The target is the molybdopterin synthase sulfur carrier subunit from Prolixibacteraceae.

Target sequence: MESTIQVTCFAGLKKYFAGELTLNLVLPTAYENVLEEMKRINPEATEILDSCRIAACQTFVPLKSLMTSDEPIFIVPPSSGG

Starting antibody Fv, numbered sequentially along each chain: VH: QVQLVQSGAEVKKPGSSVKVSCKASGYNFSLTFTHWVRQAPGQGLEWIGYIDAFEDKAEYNQKFKDKATITADESTNTAYMELSSLRSEDTAVYYCARGIFYIDYWGQGTLVTVSS VL: DIQMTQSPSTLSASVGDRVTITCSASSSVKYLHWYQQKPGKAPKLLIYTASNLYSGVPARFSGSGSGTEFTLTISSLQPDDFATYYCHQGFFSSNTFGQGTKVEVK

Predicted structure:
Amino acid sequence: MESTIQVTCFAGLKKYFAGELTLNLVLPTAYENVLEEMKRINPEATEILDSCRIAACQTFVPLKSLMTSDEPIFIVPPSSGG
Amino acid sequence: QVQLVQSGAEVKKPGSSVKVSCKASGYNFSLTFTHWVRQAPGQGLEWIGYIDAFEDKAEYNQKFKDKATITADESTNTAYMELSSLRSEDTAVYYCARGIFYIDYWGQGTLVTVSS
Amino acid sequence: DIQMTQSPSTLSASVGDRVTITCSASSSVKYLHWYQQKPGKAPKLLIYTASNLYSGVPARFSGSGSGTEFTLTISSLQPDDFATYYCHQGFFSSNTFGQGTKVEVK
């Protein structure tokens, strides 16, 4: 069954996505698959998404780790200085 | 058992510098931010900045940009804040604290006293 | 550079009172938090993102508001609640604390 995932985009990602959006994903899934779904929605964001981290529950999550709940997440690109 | 343990109190002369340490344990230091916040005697809280240890990159309150330097050592799970050109108005308790979206854990504070 | 103004600066109250503290922002904020601090101790988180009660915080604490106006409420003041309270807007490089509200014994 699909879960609805609340996603907040920050900084330069707002050129490619609304600041807040929802994704429908089958859980559990690796966090990197959130980024892959975002690439399917807007392929022009591929390069910036390849450099992003995901934050959930006060921590950045390893992209290969499993997302097991529909917790809200934040997509964080590198800071402009990096 | 998240803990942030800070270095001890310091007494400094005007014009000198001080480096305060903050050792983290009980969590992955590189997967969150470490903030620095000061509180002058009898006054409120003032945000100084944070360090993103993964990117090795600090962000600062503009007021403290030329006063504070925030660094981290991932190998020891320790954040540092160096204050330069100390003045008497820099006398305060300095806290380190953990968080991304909100601060959820605080160190015990380090009193820095600047007097001639 | 968002300014946070708390009201009142000092509040005298008795055990059992309903206490209300307000925090006003100079522009709209999305991530507002409340902290409690007792003399000689580090602050403690009470409420995050306007209305979410942090783990282990008594249910008599609540938060509300959005945009520029936020409220911390203590439904029935207890002896342990005499302290100073701070609002904090914080998101990455944008961080500001209010000046604090001291809740003291009447």

All structures and binding effects described here are predicted by computation, and none has been measured.

Step 1 changes heavy phenylalanine 54 to leucine, phenylalanine 101 to glycine and aspartate 104 to asparagine. Together the edits are expected to hurt, and the starting design remains the parent. Heavy Phe101, in CDR-H3, rests against target Ala55, Gln58 and Phe74 and makes a backbone hydrogen bond to Gln58, whereas glycine only grazes Gln58. Heavy Leu54 gives up most of the packing on target Arg53, and heavy Asn104 loses a faint contact with Gln58. Removing two rings probably leaves too much target surface uncovered.

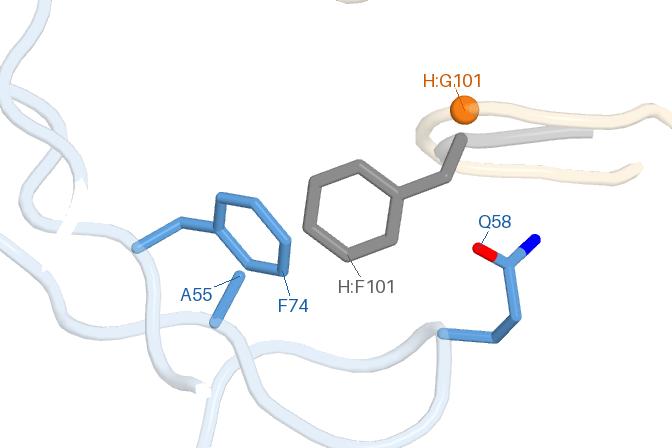
Heavy phenylalanine 101 to glycine beside target Ala55, Gln58 and Phe74, with the old side chain gray, the new one orange and target residues blue. In every panel, a dashed line is a polar contact in that particular model; the text follows the consensus of the predictions, so the two can differ.

Step 2 changes heavy isoleucine 103 to leucine and light phenylalanine 91 to leucine. The result is a predicted gain and becomes the parent. Light Leu91, in CDR-L3, keeps the contact with target Phe10 but lets go of Phe74, while heavy 103 has no lasting target contact in either form. Heavy Lys57 adds a hydrogen bond to the backbone of target Ser79, though it also did so in step 1. The contacts offer no clear explanation.

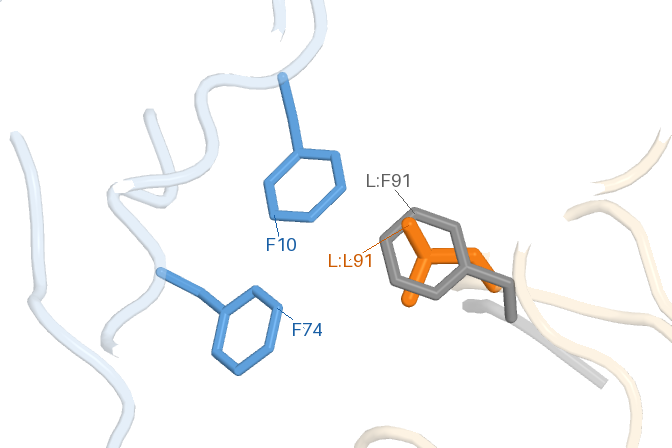
Light phenylalanine 91 to leucine, with target Phe10 and Phe74.

Step 3 changes heavy phenylalanine 101 to tyrosine and tyrosine 102 to alanine. This scores below the parent and is dropped. Heavy Phe101 now lies against target Phe10, Ala55 and Phe74, but tyrosine keeps only Phe74 of these and leans on Gln58. Heavy Ala102 preserves the backbone hydrogen bond to Gln58 without the ring's packing. A hydroxyl may suit the nonpolar patch poorly, although the missing ring at 102 could matter as much.

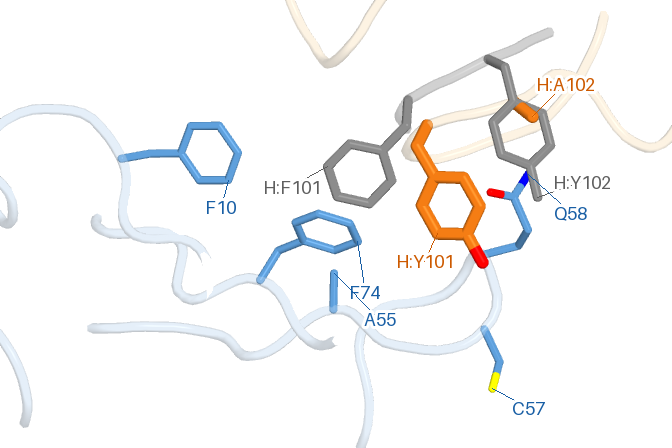
Heavy phenylalanine 101 to tyrosine and tyrosine 102 to alanine, with target Phe10, Ala55, Gln58 and Phe74.

Step 4 changes heavy phenylalanine 29 to isoleucine and light serine 94 to threonine. The design scores level with the parent, which stays. Neither position holds a steady contact with the target before or after. Hydrogen bonds from heavy Leu31 to target Thr59 and from heavy Lys57 to target Ser79 disappear at no apparent cost.

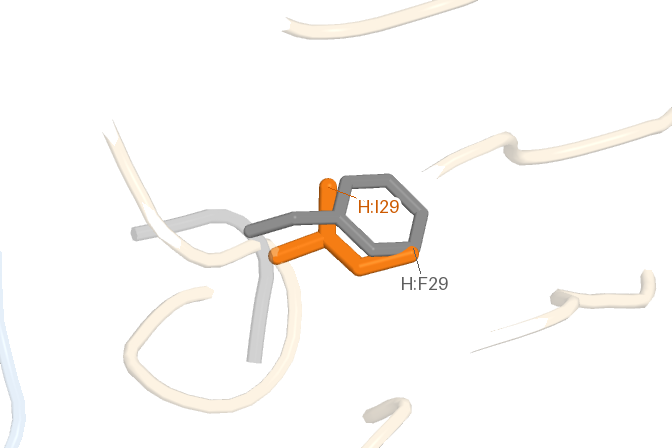
Heavy phenylalanine 29 to isoleucine, with no target residue near enough to draw.

Step 5 changes heavy isoleucine 100 to tyrosine and light leucine 91 to tyrosine. The predicted loss is large, and both are discarded. In the parent, heavy Ile100 fits against target Gln58, Thr59 and Phe60, and light Leu91 against target Phe10. The variant cannot be placed reliably on the target, so its contacts are unknown. One or both tyrosines may be too bulky or polar for these sites.

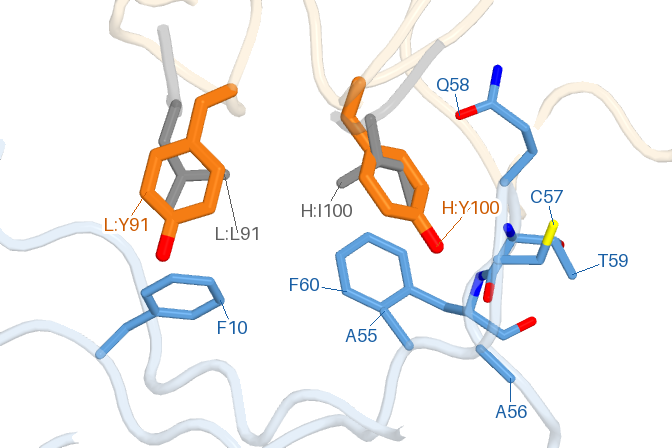
Heavy isoleucine 100 to tyrosine and light leucine 91 to tyrosine, with target Phe10, Gln58, Thr59 and Phe60.

Step 6 changes heavy isoleucine 100 to valine and tyrosine 102 to asparagine. Little change is predicted, and the parent stands. Heavy Val100 still touches target Thr59 and Phe60, and trades packing on Gln58 for a bond between backbones. Heavy Asn102 hydrogen bonds to Gln58, and heavy Asp104 settles against it, while heavy Phe101 loses its bond there. Target Gln58, whose amide both donates and accepts hydrogen bonds, seems to accommodate several arrangements.

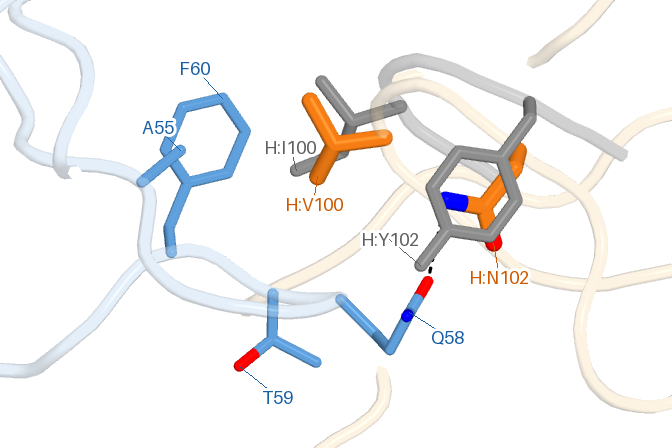
Heavy isoleucine 100 to valine and tyrosine 102 to asparagine, with target Gln58, Thr59 and Phe60.

Step 7 changes heavy phenylalanine 29 to isoleucine, light alanine 50 to isoleucine and light tyrosine 54 to phenylalanine. The trio scores above the parent and replaces it. None of these positions has a steady target contact in either form, and the heavy Leu31 bond to target Thr59 is lost, so the contacts do not account for the result. An indirect effect on loop shape is possible.

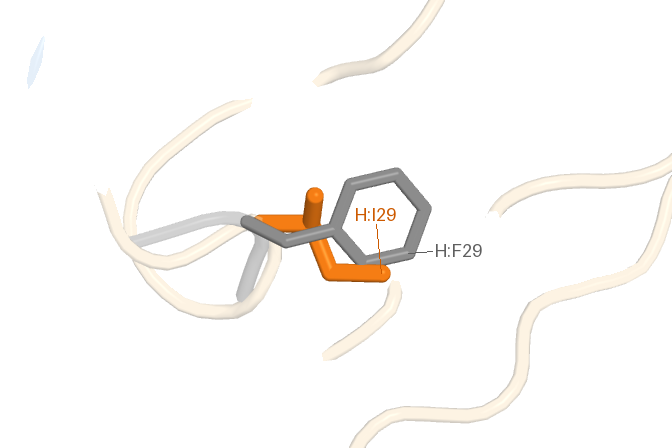
Heavy phenylalanine 29 to isoleucine, shown without target residues because none lies close enough.

Step 8 changes heavy phenylalanine 101 to valine and aspartate 104 to glutamine. The pair is expected to hurt and is not kept. Heavy Val101 retains target Phe74 but loses Phe10 and the backbone bond to Gln58. Heavy Gln104 packs more closely on Gln58, and light Tyr31 shifts from target Phe10 to Phe74 and Thr8. These new contacts apparently fail to make up for the lost ring.

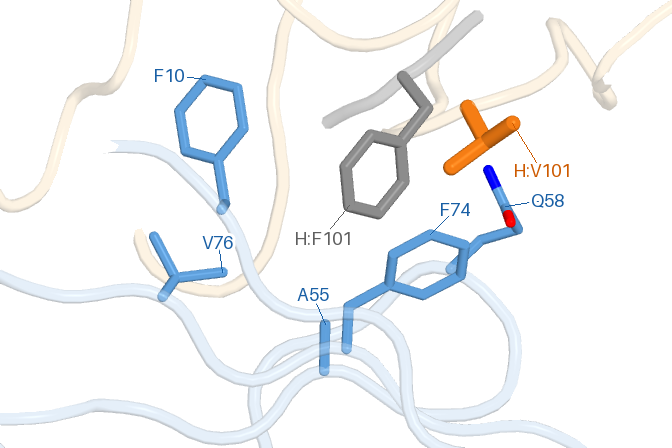
Heavy phenylalanine 101 to valine, with target Phe10, Ala55, Gln58 and Phe74.

Step 9 changes heavy leucine 31 to phenylalanine and light phenylalanine 92 to valine. It scores far below the parent and is set aside. Heavy 31, in CDR-H1, keeps its backbone bond to the backbone of target Phe60, and the ring adds no contact. Light Phe92 spans target Phe10 and Val76, while valine reaches only Phe10. The shorter reach is the visible difference, though either edit could contribute.

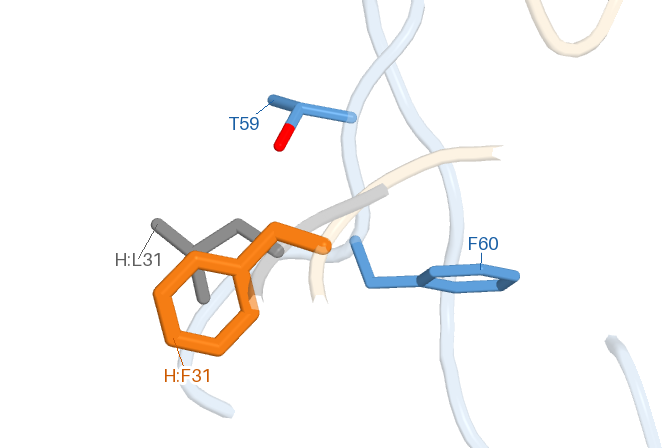
Heavy leucine 31 to phenylalanine, with target Thr59 and Phe60.

Step 10 changes heavy aspartate 52 to asparagine and glutamate 55 to methionine. A large loss is predicted, so the parent is unchanged. Both CDR-H2 acids form salt bridges with target Arg53, and heavy Glu55 also packs against Arg53 and Pro78. Heavy Asn52 merely brushes target Phe60, and heavy Met55 moves to target Val76. Leaving the positive arginine without either negative partner is the likely cause.

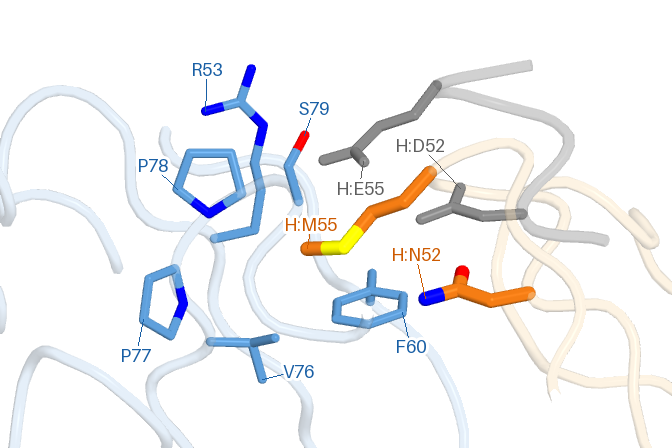
Heavy aspartate 52 to asparagine and glutamate 55 to methionine, with target Arg53, Phe60, Val76 and Pro78.

Step 11 changes heavy leucine 31 to tyrosine and light phenylalanine 92 to leucine. This is a predicted loss, and neither edit carries forward. As in step 9, heavy 31 keeps only its backbone bond to target Phe60, and light 92 holds target Phe10 but loses Val76. Leucine may replace the ring better than valine does, but heavy 31 also differs between the two steps.

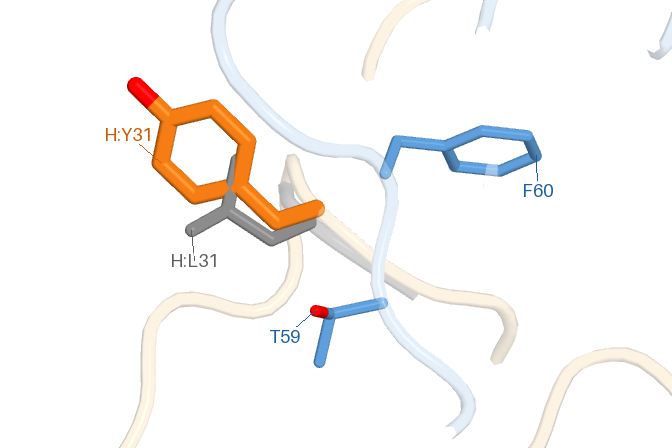
Heavy leucine 31 to tyrosine, with target Thr59 and Phe60.

Step 12 changes light valine 29 to serine and tyrosine 31 to tryptophan. These CDR-L1 edits are expected to help, and they define the new parent. Light Tyr31 lies against target Phe10, whereas tryptophan covers both Phe10 and Phe74. Light 29 has no steady target contact either way, and heavy Leu31 gains packing on target Thr59. The broader ring plausibly suits the two target phenylalanines, although it is not tested without the serine.

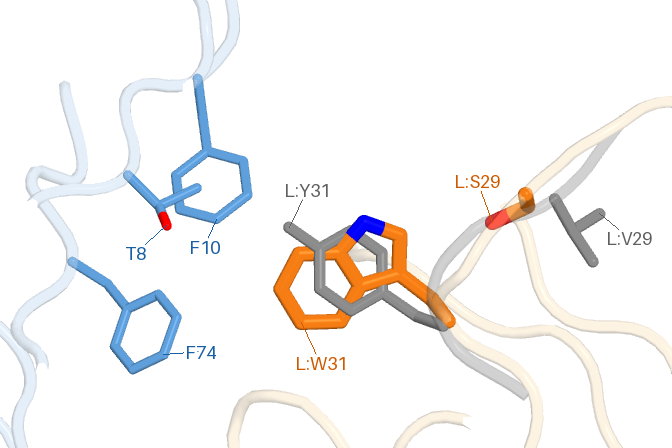
Light valine 29 to serine and tyrosine 31 to tryptophan, with target Thr8, Phe10 and Phe74.

Step 13 changes heavy lysine 57 to glutamate and glycine 99 to aspartate. The variant scores far below the parent and is dropped. Heavy Lys57 rests on target Ser79, and glutamate loses that contact. Heavy Asp99 packs against and hydrogen bonds to target Gln58, but heavy Asp104 loses its own bond there, and heavy Glu55 leaves target Pro78. Extra negative charge near existing acids may unsettle both loops.

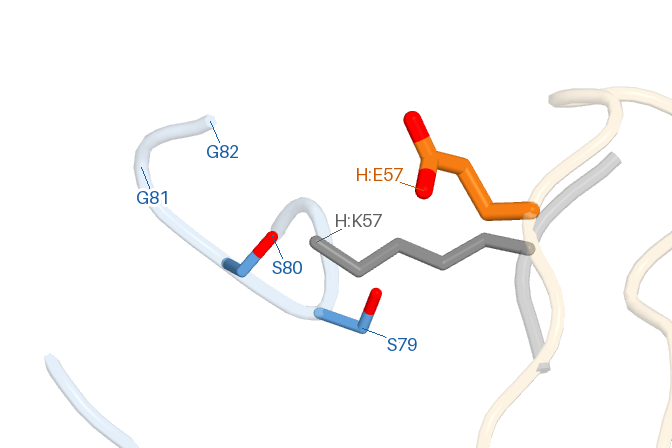
Heavy lysine 57 to glutamate, with target Ser79, Ser80, Gly81 and Gly82.

Step 14 changes heavy arginine 98 to tryptophan, isoleucine 100 to valine and aspartate 104 to proline. They are expected to hurt badly, and the parent stays. Heavy Trp98 loses a marginal contact with target Gln58, and heavy Pro104 loses the hydrogen bond to it. Heavy Val100 keeps target Gln58 and Phe60 but not Thr59, which heavy Tyr27 now engages. Since valine was tolerated in step 6, the other edits are likelier causes, perhaps by distorting the base of CDR-H3.

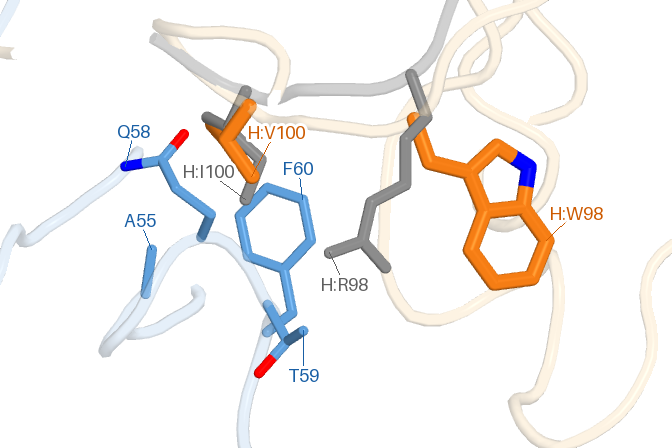
Heavy arginine 98 to tryptophan and isoleucine 100 to valine, with target Ala55, Gln58, Thr59 and Phe60.

Step 15 changes heavy leucine 31 to alanine, glycine 99 to aspartate and phenylalanine 101 to leucine. The outcome is a large predicted loss, and the edits are discarded. Heavy Ala31 swaps packing on target Thr59 for a backbone bond, and heavy Leu101 keeps target Phe10 and Phe74 but misses Ala55. Heavy Asp99 hardly reaches target Gln58, and heavy Thr32 loses its bond to that residue's backbone. Thinner packing and an acid at 99 may both contribute.

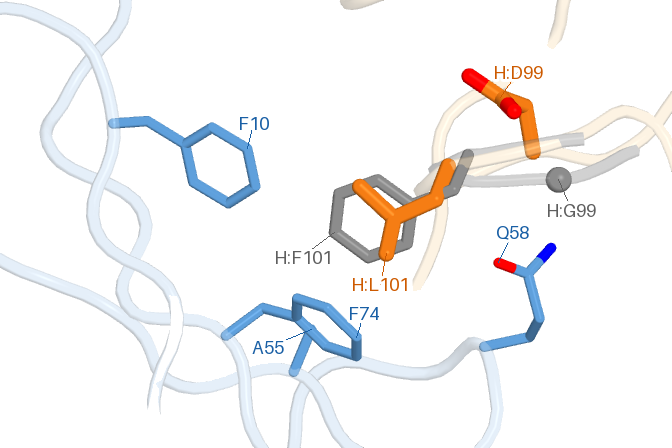
Heavy glycine 99 to aspartate and phenylalanine 101 to leucine, with target Phe10, Ala55, Gln58 and Phe74.

The best design is the parent from step 12, which scores far above the start and has a confidently modelled interface. It carries heavy Ile29 and Leu103 with light Ser29, Trp31, Ile50, Phe54 and Leu91.

Its sequence: VH: QVQLVQSGAEVKKPGSSVKVSCKASGYNISLTFTHWVRQAPGQGLEWIGYIDAFEDKAEYNQKFKDKATITADESTNTAYMELSSLRSEDTAVYYCARGIFYLDYWGQGTLVTVSS VL: DIQMTQSPSTLSASVGDRVTITCSASSSSKWLHWYQQKPGKAPKLLIYTISNLFSGVPARFSGSGSGTEFTLTISSLQPDDFATYYCHQGLFSSNTFGQGTKVEVK

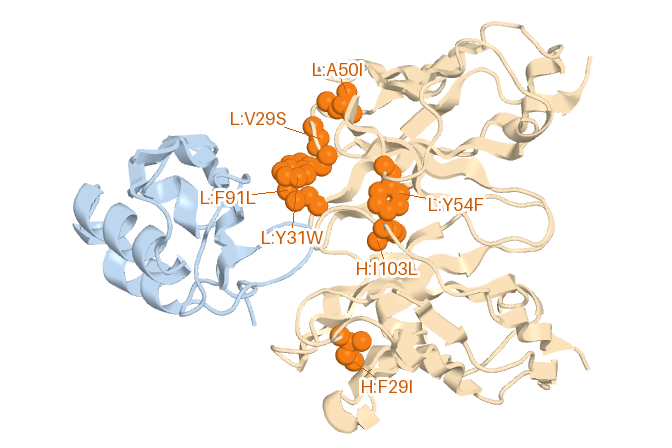
The final complex, with the target pale blue, the binder pale orange and side chains that differ from the start as orange spheres.

The predictions favor broad nonpolar cover over target Phe10, Ala55, Phe74 and Val76, supplied by phenylalanine at heavy 101 and light 92, tryptophan at light 31 and leucine at light 91. At target Gln58, Thr59 and Phe60, they favor a compact branched side chain at heavy 100, with hydrogen bonds from heavy Thr32, Asp104 and the backbone of heavy 31, 101 and 102. Heavy Phe33 adds packing on Phe60, and heavy 102 appears to tolerate asparagine as well as tyrosine.

For target Arg53, they favor the acids at heavy 52 and 55, with heavy Phe54 alongside. Heavy Lys57 meets target Ser79, and light Lys30 pairs with target Glu20.

Because every step combines edits, the warnings at single positions are inferences. The predictions disfavor replacing heavy Phe101 or Leu31, shrinking light Phe92, neutralizing both acids at target Arg53 and placing tyrosines together at heavy 100 and light 91. They also argue against an acid at heavy 57 or 99, and against replacing heavy Arg98 and Asp104 together.